User: The target is a beta-lactamase (Sel-1 domain like) from Legionella.

Target sequence: MDKDTTILVKALILGTSLTLPTLSLALPYDICSDLSSCQPLANQGNSEAQYNLGIMYGQGLSGVSRDPTEAAKWYERAANQGNVPAMVAVGDLYYDGTGVPKDYARAVKWYQKAAEQGSAKAQEYLGYAYEKGEGIEQDYAKAAIWYTKAANQGNTASMISLGNFYYNGNGVARDYSQALKWYQQAADLGSPMGQDLVGYAYDHGEGVAQDYKQAMNWYLKAARGGNTFALYNIGHLYKDGLGVPRDNIQAYAWFSAASAAVPNNKDYQNAKNDAYTSIPSDKHQQAEQAAQELISKYVSR

Starting binder: MRHDPDNDPEYRDAILSRLQSKLASAIDAYKDDPSSETLADLVATTQRAVAEVPNFTSPRHRRTMLGAFADLVDAA

Computed backbone of the complex, before any changes:
């Protein structure tokens, strides 16, 4: 694949900008743009240049071969000087064991420092560490505190996790209305998982009065955003005639899309097969056509 | 039924495999016929793959997915 197309697609994956007049991935700080301009500043102690070098070695950018061990050294120097993005990067390296031996306790210490300085990403990761007991003693109440801080900064993953805490009663009293409030905020920000969970709340009357038409509307939004659980949930609404007339052809089509999206899921396969046995043989071709249209629209697109 | 994707390794593997396969196919189509149409399809396929990453609440799983997409592009 040509160099310009490779750079374009990597920018989409990494969420980074492109530079002009030469097409390349932009470094996080504009103080330097390549090894020759960044190295002297980093050697002189400039933490932004040190973070840029960490990115270059970590991702193999600007003609530099990928070297996670070298990336870790530069990230740690920047983090020790209070560079907050570098604190998160060092946390990630210790959490994953990339360029350094895996060490959850060290990862958490760096996430704590970044979280205290207002990093929403670090607040989410610290909440996750407390939730799972990774590198710190498990504590759902503390996880909820940190997730709330990240969620109040617009972090949709933390909104979902906090909603799940209210849904299950982890570290907080169980409260479906509070769970739905957080799921709704994530959904309004375009989170497909949030949209599916709002749909589920309407489907089951959890924290809100049951409303299958609202459930269908939210599930369709989630499906458009790539959430595959929504495909199965829509199929269920058609199978049982909930908010729509009962329709085994549509149920089969939506369950087929769910099964195509997750081929090893036996529940999706069973739901698809059960719907199919309810369809008269003279309508099997119509059912297969409906399935292929949904697979094309929601799975293969 | 409420499903937790972060606690289902078979689900994670199936989704990642499907997204990698779709991205690989779009890369191959562009390499075989470099045109505005195949480029637009590659861009859209990449954007849709990235858009599914937030369906996971685990930070490590999200990083793993993005890393796998980047590796496909670098190998191409």
């Amino acid at each position: 694949m040509d160099k310009d197309t490779t750079i374009l697609v990597k920018a989409l994956i990494l969420g980074t900008s492109l530079t002009l007049p030469t097409l390349s991935l932009a470094l996080p700080y504009d103080i330097c743009s390549d090894l020759s301009s960044c190295q002297p500043l980093a050697n002189q102690g400039n933490s932004e240049a040190q973070y840029n070098l960490g990115i270059m070695y970590g991702q193999g950018l600007s003609g530099v071969s990928r070297d996670p061990t070298e990336a870790a050294k530069w990230y740690e120097r920047a983090a020790n000087q209070g560079n907050v993005p570098a604190m998160v990067a060092v946390g990630d390296l210790y959490y994953d064991g990339t360029g350094v031996p895996k060490d959850y306790a060290r990862a958490v210490k760096w996430y704590q420092k970044a979280a205290e300085q207002g990093s929403a990403k670090a607040q989410e990761y610290l909440g996750y560490a407390y939730e799972k007991g990774e590198g710190i003693e498990q504590d759902y109440a503390k996880a909820a505190i940190w997730y709330t801080k990240a969620a109040n900064q617009g972090n949709t993953a933390s909104m979902i996790s906090l909603g799940n805490f209210y849904y299950n009663g982890n570290g907080v009293a169980r409260d479906y209305s509070q769970a739905l409030k957080w799921y709704q905020q994530a959904a309004d920000l375009g989170s497909p998982m949030g949209q599916d969970l709002v749909g589920y709340a309407y489907d089951h009357g959890e924290g809100v009065a049951q409303d299958y038409k609202q459930a269908m509307n939210w599930y369709l939004k989630a499906a458009r955003g790539g959430n595959t659980f929504a495909l199965y949930n829509i199929g269920h609404l058609y199978k049982d005639g909930l908010g729509v007339p009962r329709d085994n052809i549509q149920a089969y089509a939506w369950f087929s899309a769910a099964s195509a999206a997750v081929p090893n899921n036996k529940d999706y396969q069973n739901a698809k097969n059960d719907a199919y046995t309810s369809i008269p043989s003279d309508k099997h071709q119509q059912a297969e056509q409906a399935a292929q249209e949904l697979i094309s629209k929601y799975v293969s697109r | 039924m409420r499903h937790d994707p972060d606690n289902d390794p078979e689900y994670r593997d199936a989704i990642l495999s499907r997204l990698q396969s779709k991205l690989a196919s779009a890369i191959d189509a562009y390499k075989d016929d470099p045109s505005s149409e195949t480029l637009a399809d590659l861009v859209a396929t990449t954007q849709r793959a990235v858009a599914e990453v937030p369906n996971f609440t685990s930070p490590r799983h999200r990083r793993t997915m993005l890393g796998a997409f980047a590796d496909l592009v670098d190998a191409a």

All structures and binding changes here are computed predictions, not laboratory measurements.

The first round swaps E10S and L66A into the binder. E10, in helix 1, grazes target N264, and L66, in helix 3, rests against target I13. What happens?

Model: Predicted affinity is lower, so the starting binder remains the parent sequence. S10 makes a backbone hydrogen bond to target N264, but A66 hardly reaches I13. The lost hydrophobic packing may outweigh the new bond.

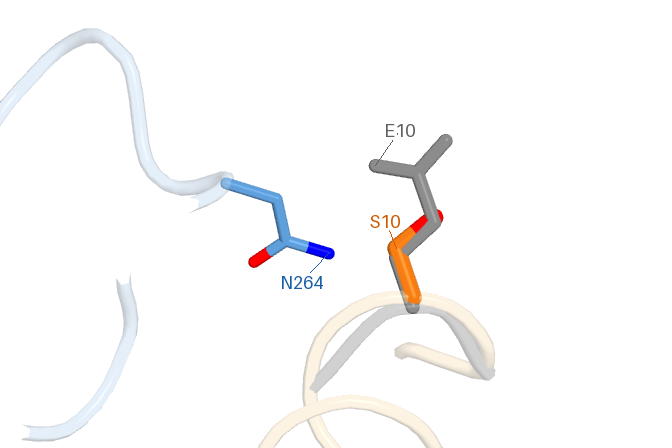
E10S beside target N264, with the old side chain gray, the new one orange and target residues blue. Throughout, dashed lines are the polar contacts of just the one model drawn; only those that persist from model to model count as bonds in the text.

User: What about Y11F and K22M in helix 1? Y11 hydrogen-bonds to target T228 and packs against F229 and V262, while K22 bonds to the target's V299 backbone.

Model: The pair brings a large predicted loss and is dropped. No reliable bound structure emerges. Both swaps remove a hydrogen-bonding group, so either could be responsible.

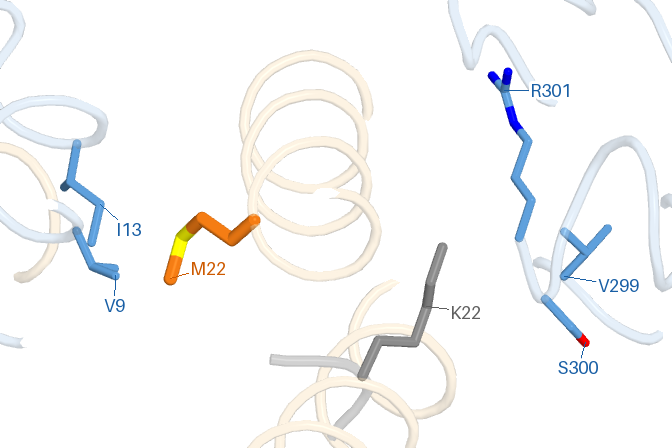
K22M overlaid on the earlier pose, near target V9, I13, V299, S300 and R301.

User: And N55L with F69M? N55, in helix 2, hydrogen-bonds to target N227 and the M193 backbone. F69, in helix 3, leans on target I13.

Model: Predicted affinity is about the same, and the parent sequence stays. L55 packs against target M193 and N227, and M69 still meets I13. Nonpolar contact may be an adequate substitute at both sites.

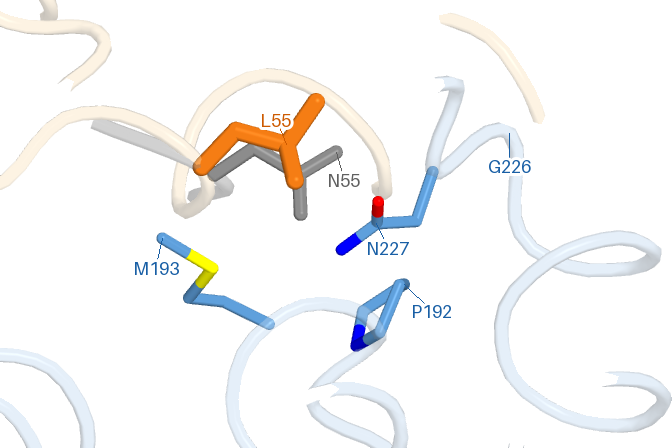
N55L among target P192, M193, G226 and N227.

User: How do R18E and V73T fare? R18, in helix 1, touches target A261 and bonds to its backbone. V73, in helix 3, contacts target T6, V9 and K10.

Model: They make little predicted difference and are not kept. E18 moves onto target P263, and T73 retains only V9. Some other contacts fade, but binder S58 gains a hydrogen bond to target Y128, perhaps compensating.

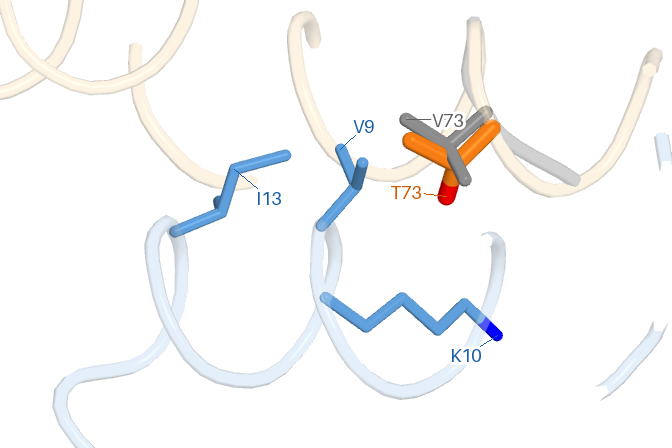
V73T near target V9, K10 and I13, with the old binder overlaid on the new pose.

User: Next come I15N in helix 1 and E52D in helix 2. I15 skims target T228, A261 and V262, and E52 lies against target G226.

Model: Binding is predicted to be essentially unchanged, so neither carries forward. The binder shifts, leaving both new side chains only lightly in contact. Binder D6 and S58 gain hydrogen bonds to target Y128 while R2 loses one to target N164, possibly an even trade.

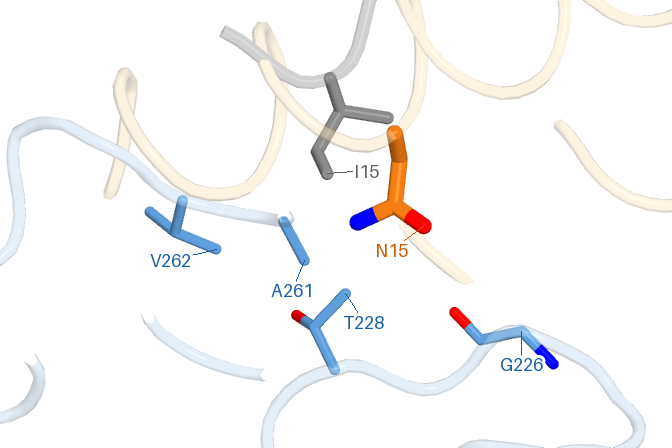
I15N near target G226, T228, A261 and V262.

User: What of R48Q and R62Y? R48, in helix 2, presses against the like-charged target R301. R62, in helix 3, forms a salt bridge with target E124.

Model: This variant is predicted to bind far worse and is discarded. Its placement is uncertain. Removing a like-charge pairing should be harmless, so suspicion falls on the broken salt bridge.

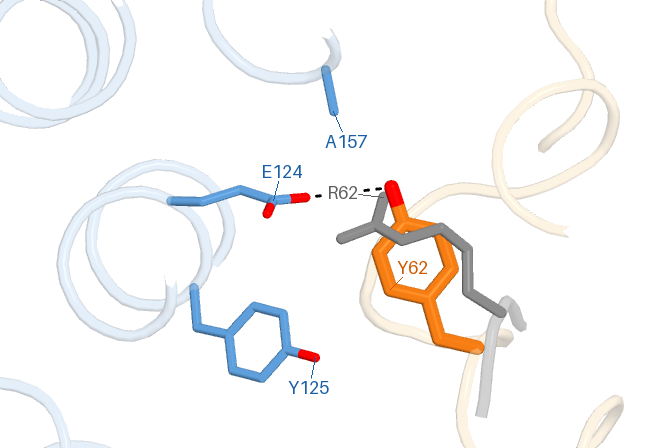
R62Y near target E124, Y125 and A157.

User: And H3M with P59A? H3, in the opening loop, touches target F229. P59, at the start of helix 3, sits against target Y125 and Y128.

Model: These swaps are expected to reduce affinity, and the parent sequence stands. M3 keeps target F229 and adds M193, but A59 loses Y128. Proline's ring may fit the tyrosines better, though its effect is not isolated.

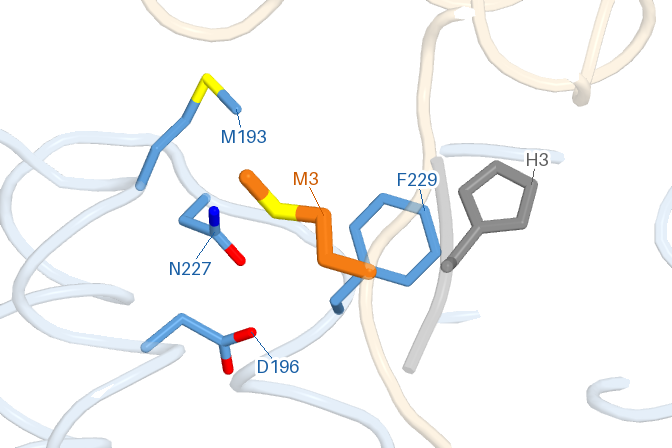
H3M near target M193, D196, N227 and F229.

User: Now Y30S and R62F. Y30, in helix 1, packs against target M1 and T5 and hydrogen-bonds to D2 and T5. R62 pairs with target E124.

Model: Predicted affinity is far lower, so both are dropped. The model finds no dependable pose. Neither aromatic tried at 62 can supply the positive charge, and serine is probably too short to replace Y30.

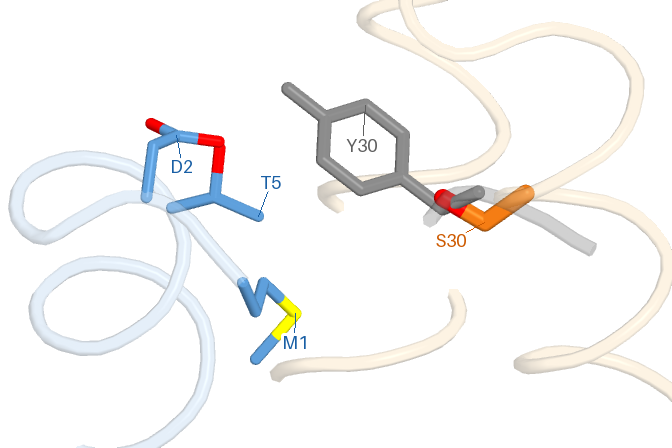
Y30S overlaid on the earlier pose, beside target M1, D2 and T5.

User: What do N7D and K22N do? N7, in the opening loop, brushes target K132, and K22 bonds to the target's V299 backbone.

Model: They give a predicted gain, and this becomes the parent sequence. D7 forms a salt bridge with target K132, the likeliest source, while N22 only grazes V299. Lysine at 22 appears dispensable, which casts more suspicion on Y11F in the earlier pair without clearing methionine.

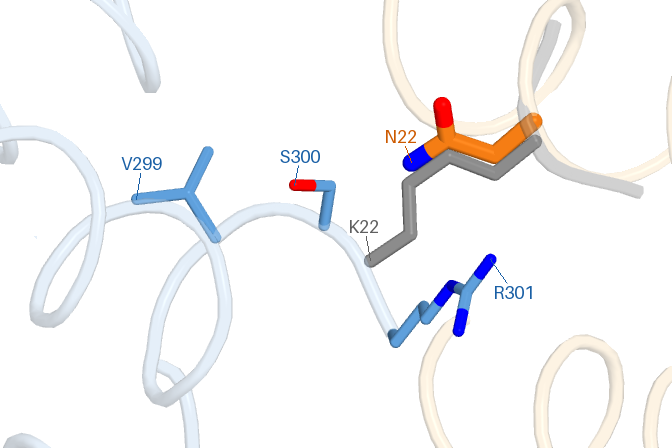
K22N near target V299, S300 and R301.

User: How about H3W and Y30T? H3 touches target F229, and Y30 holds target M1, D2 and T5.

Model: A large predicted loss rules the pair out. With no trustworthy pose, the cause is unclear. Tryptophan may be too bulky, but losing Y30's ring and reach is a recurring suspect.

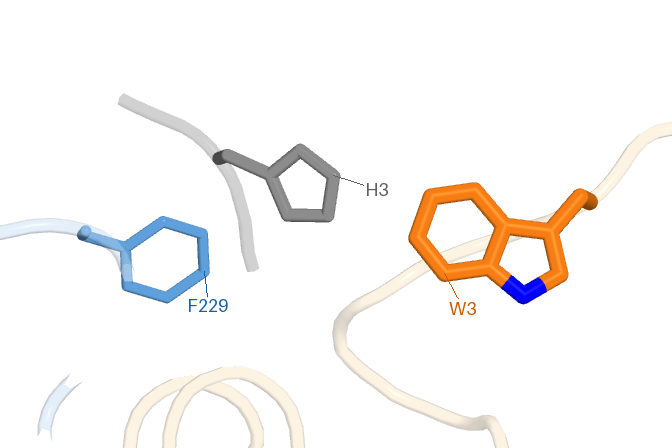
H3W overlaid on the earlier pose, beside target F229.

User: And Y30L with R63E? Y30 holds the target's N-terminus, and R63, in helix 3, forms salt bridges with target D92 and D96.

Model: The variant is predicted to bind much worse and is set aside. Again it has no reliable placement. Glutamate would probably repel the target's aspartates, and leucine cannot make Y30's hydrogen bonds.

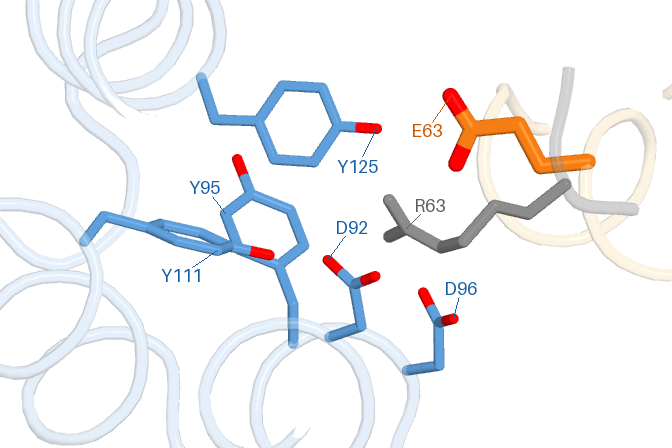
R63E overlaid on the earlier pose, near target D92, Y95, D96, Y111 and Y125.

User: What follows from F56H and D74A? F56, in the loop after helix 2, skims target M193. D74, in helix 3, forms a salt bridge with target K10.

Model: Predicted affinity is much lower, and the parent sequence is retained. H56 just reaches target G226, and A74 scarcely meets K10. Binder P5 also loses target F229, and N55 its bond to N227. The missing salt bridge is a plausible cause, though F56 may also support its loop.

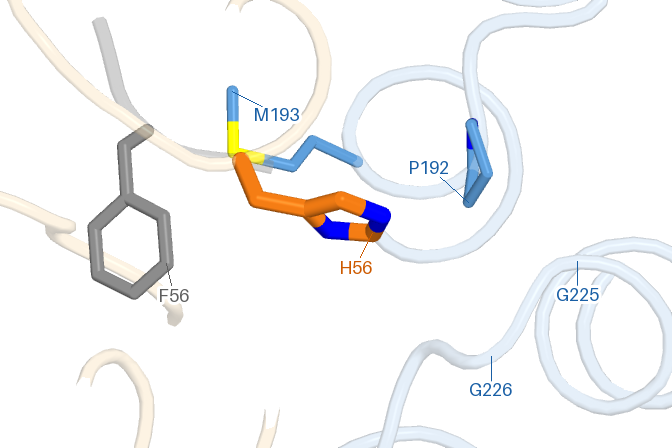
F56H near target P192, M193, G225 and G226.

User: What about H3Y and N55Q? H3 touches target F229. N55 now hydrogen-bonds to target N227 and the backbones of M193 and G226.

Model: Together they are expected to enhance affinity, and both enter the parent sequence. Y3 stays on target F229, while Q55 only brushes M193 and F229. Binder M1 and R2 gain contact with target N168, though R2 loses Y200 and its bond to N164. The opening loop may sit better, but neither swap can be credited alone.

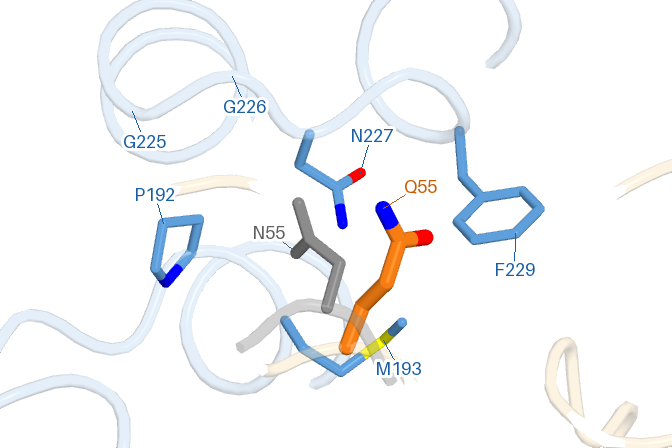
N55Q near target P192, M193, G225, G226, N227 and F229.

User: And L42N with D74I? L42, in helix 2, packs against target V9, and D74 pairs with target K10.

Model: The predicted loss is large, and neither is kept. No convincing pose results. Isoleucine, like alanine, cannot form the salt bridge, and polar asparagine probably suits the target's valine poorly.

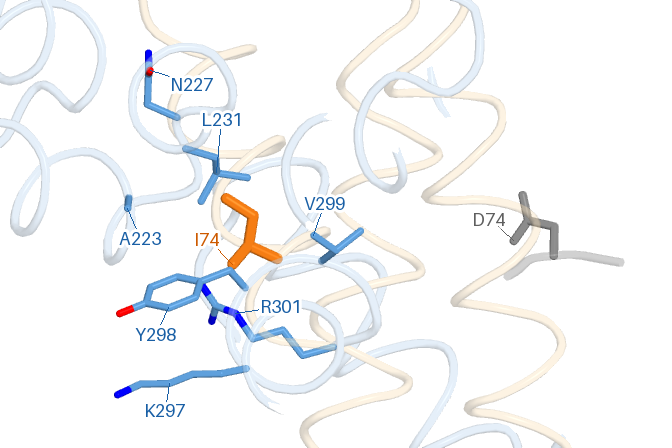
D74I overlaid on the earlier pose, with target A223, N227, L231, K297, Y298, V299 and R301 drawn.

User: How do M1E and A70E fare? Binder M1, in the opening loop, touches target N168, and A70, in helix 3, grazes target I13.

Model: Predicted affinity holds about level, so the parent sequence stays. E1 hydrogen-bonds to target N168, and E70 packs against target L14 and forms a salt bridge with target R66. Binder N22 loses target S300, but the contacts do not explain the lack of benefit.

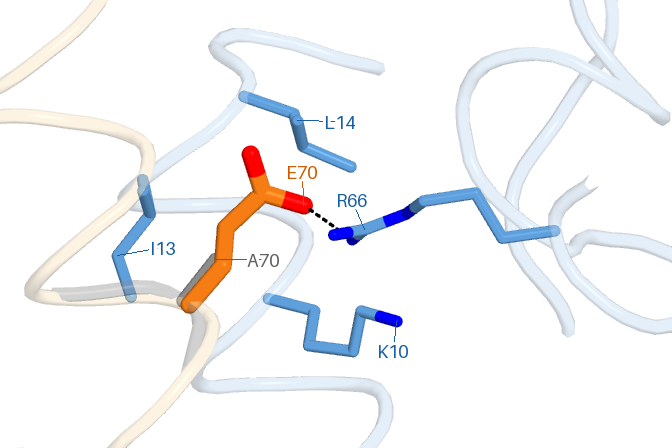
A70E near target K10, I13, L14 and R66.

User: Which design is best overall, and what does this target want?

Model: The best carries H3Y, N7D, K22N and N55Q. It is predicted to bind far better than the start, with a confidently modelled interface.

Final binder: MRYDPDDDPEYRDAILSRLQSNLASAIDAYKDDPSSETLADLVATTQRAVAEVPQFTSPRHRRTMLGAFADLVDAA

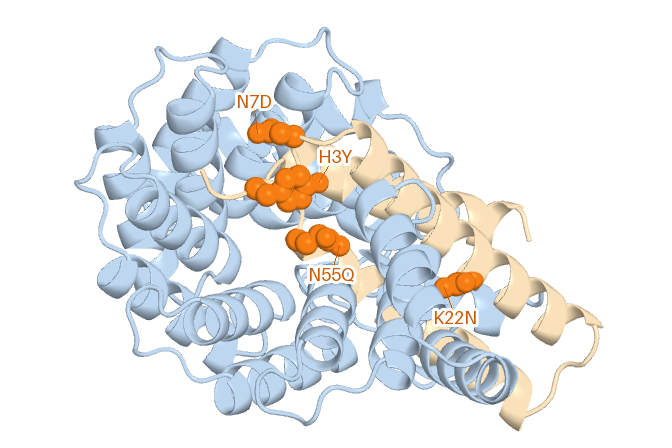
The final complex, with the target pale blue, the binder pale orange and the changed side chains as orange spheres.

The predictions favor complementary charges: binder D7 against target K132, R62 against E124, R63 against D92 and D96, and D74 against K10. They favor tyrosines at binder 11, for target T228 and F229, and at 30, for the target's N-terminus, where both ring and hydroxyl find partners. Binder Y3 and P59 suit the target's aromatic patches, while nonpolar L42 and L66 cover target V9 and I13. Binder positions 22 and 55 accept polar amides, and 15, 18, 52, 69 and 73 show some tolerance.

Every swap was paired, so individual roles remain inferences. Still, the predictions argue against removing or reversing those charges, replacing Y11 or Y30, and making the hydrophobic contacts at 42 and 66 smaller or polar.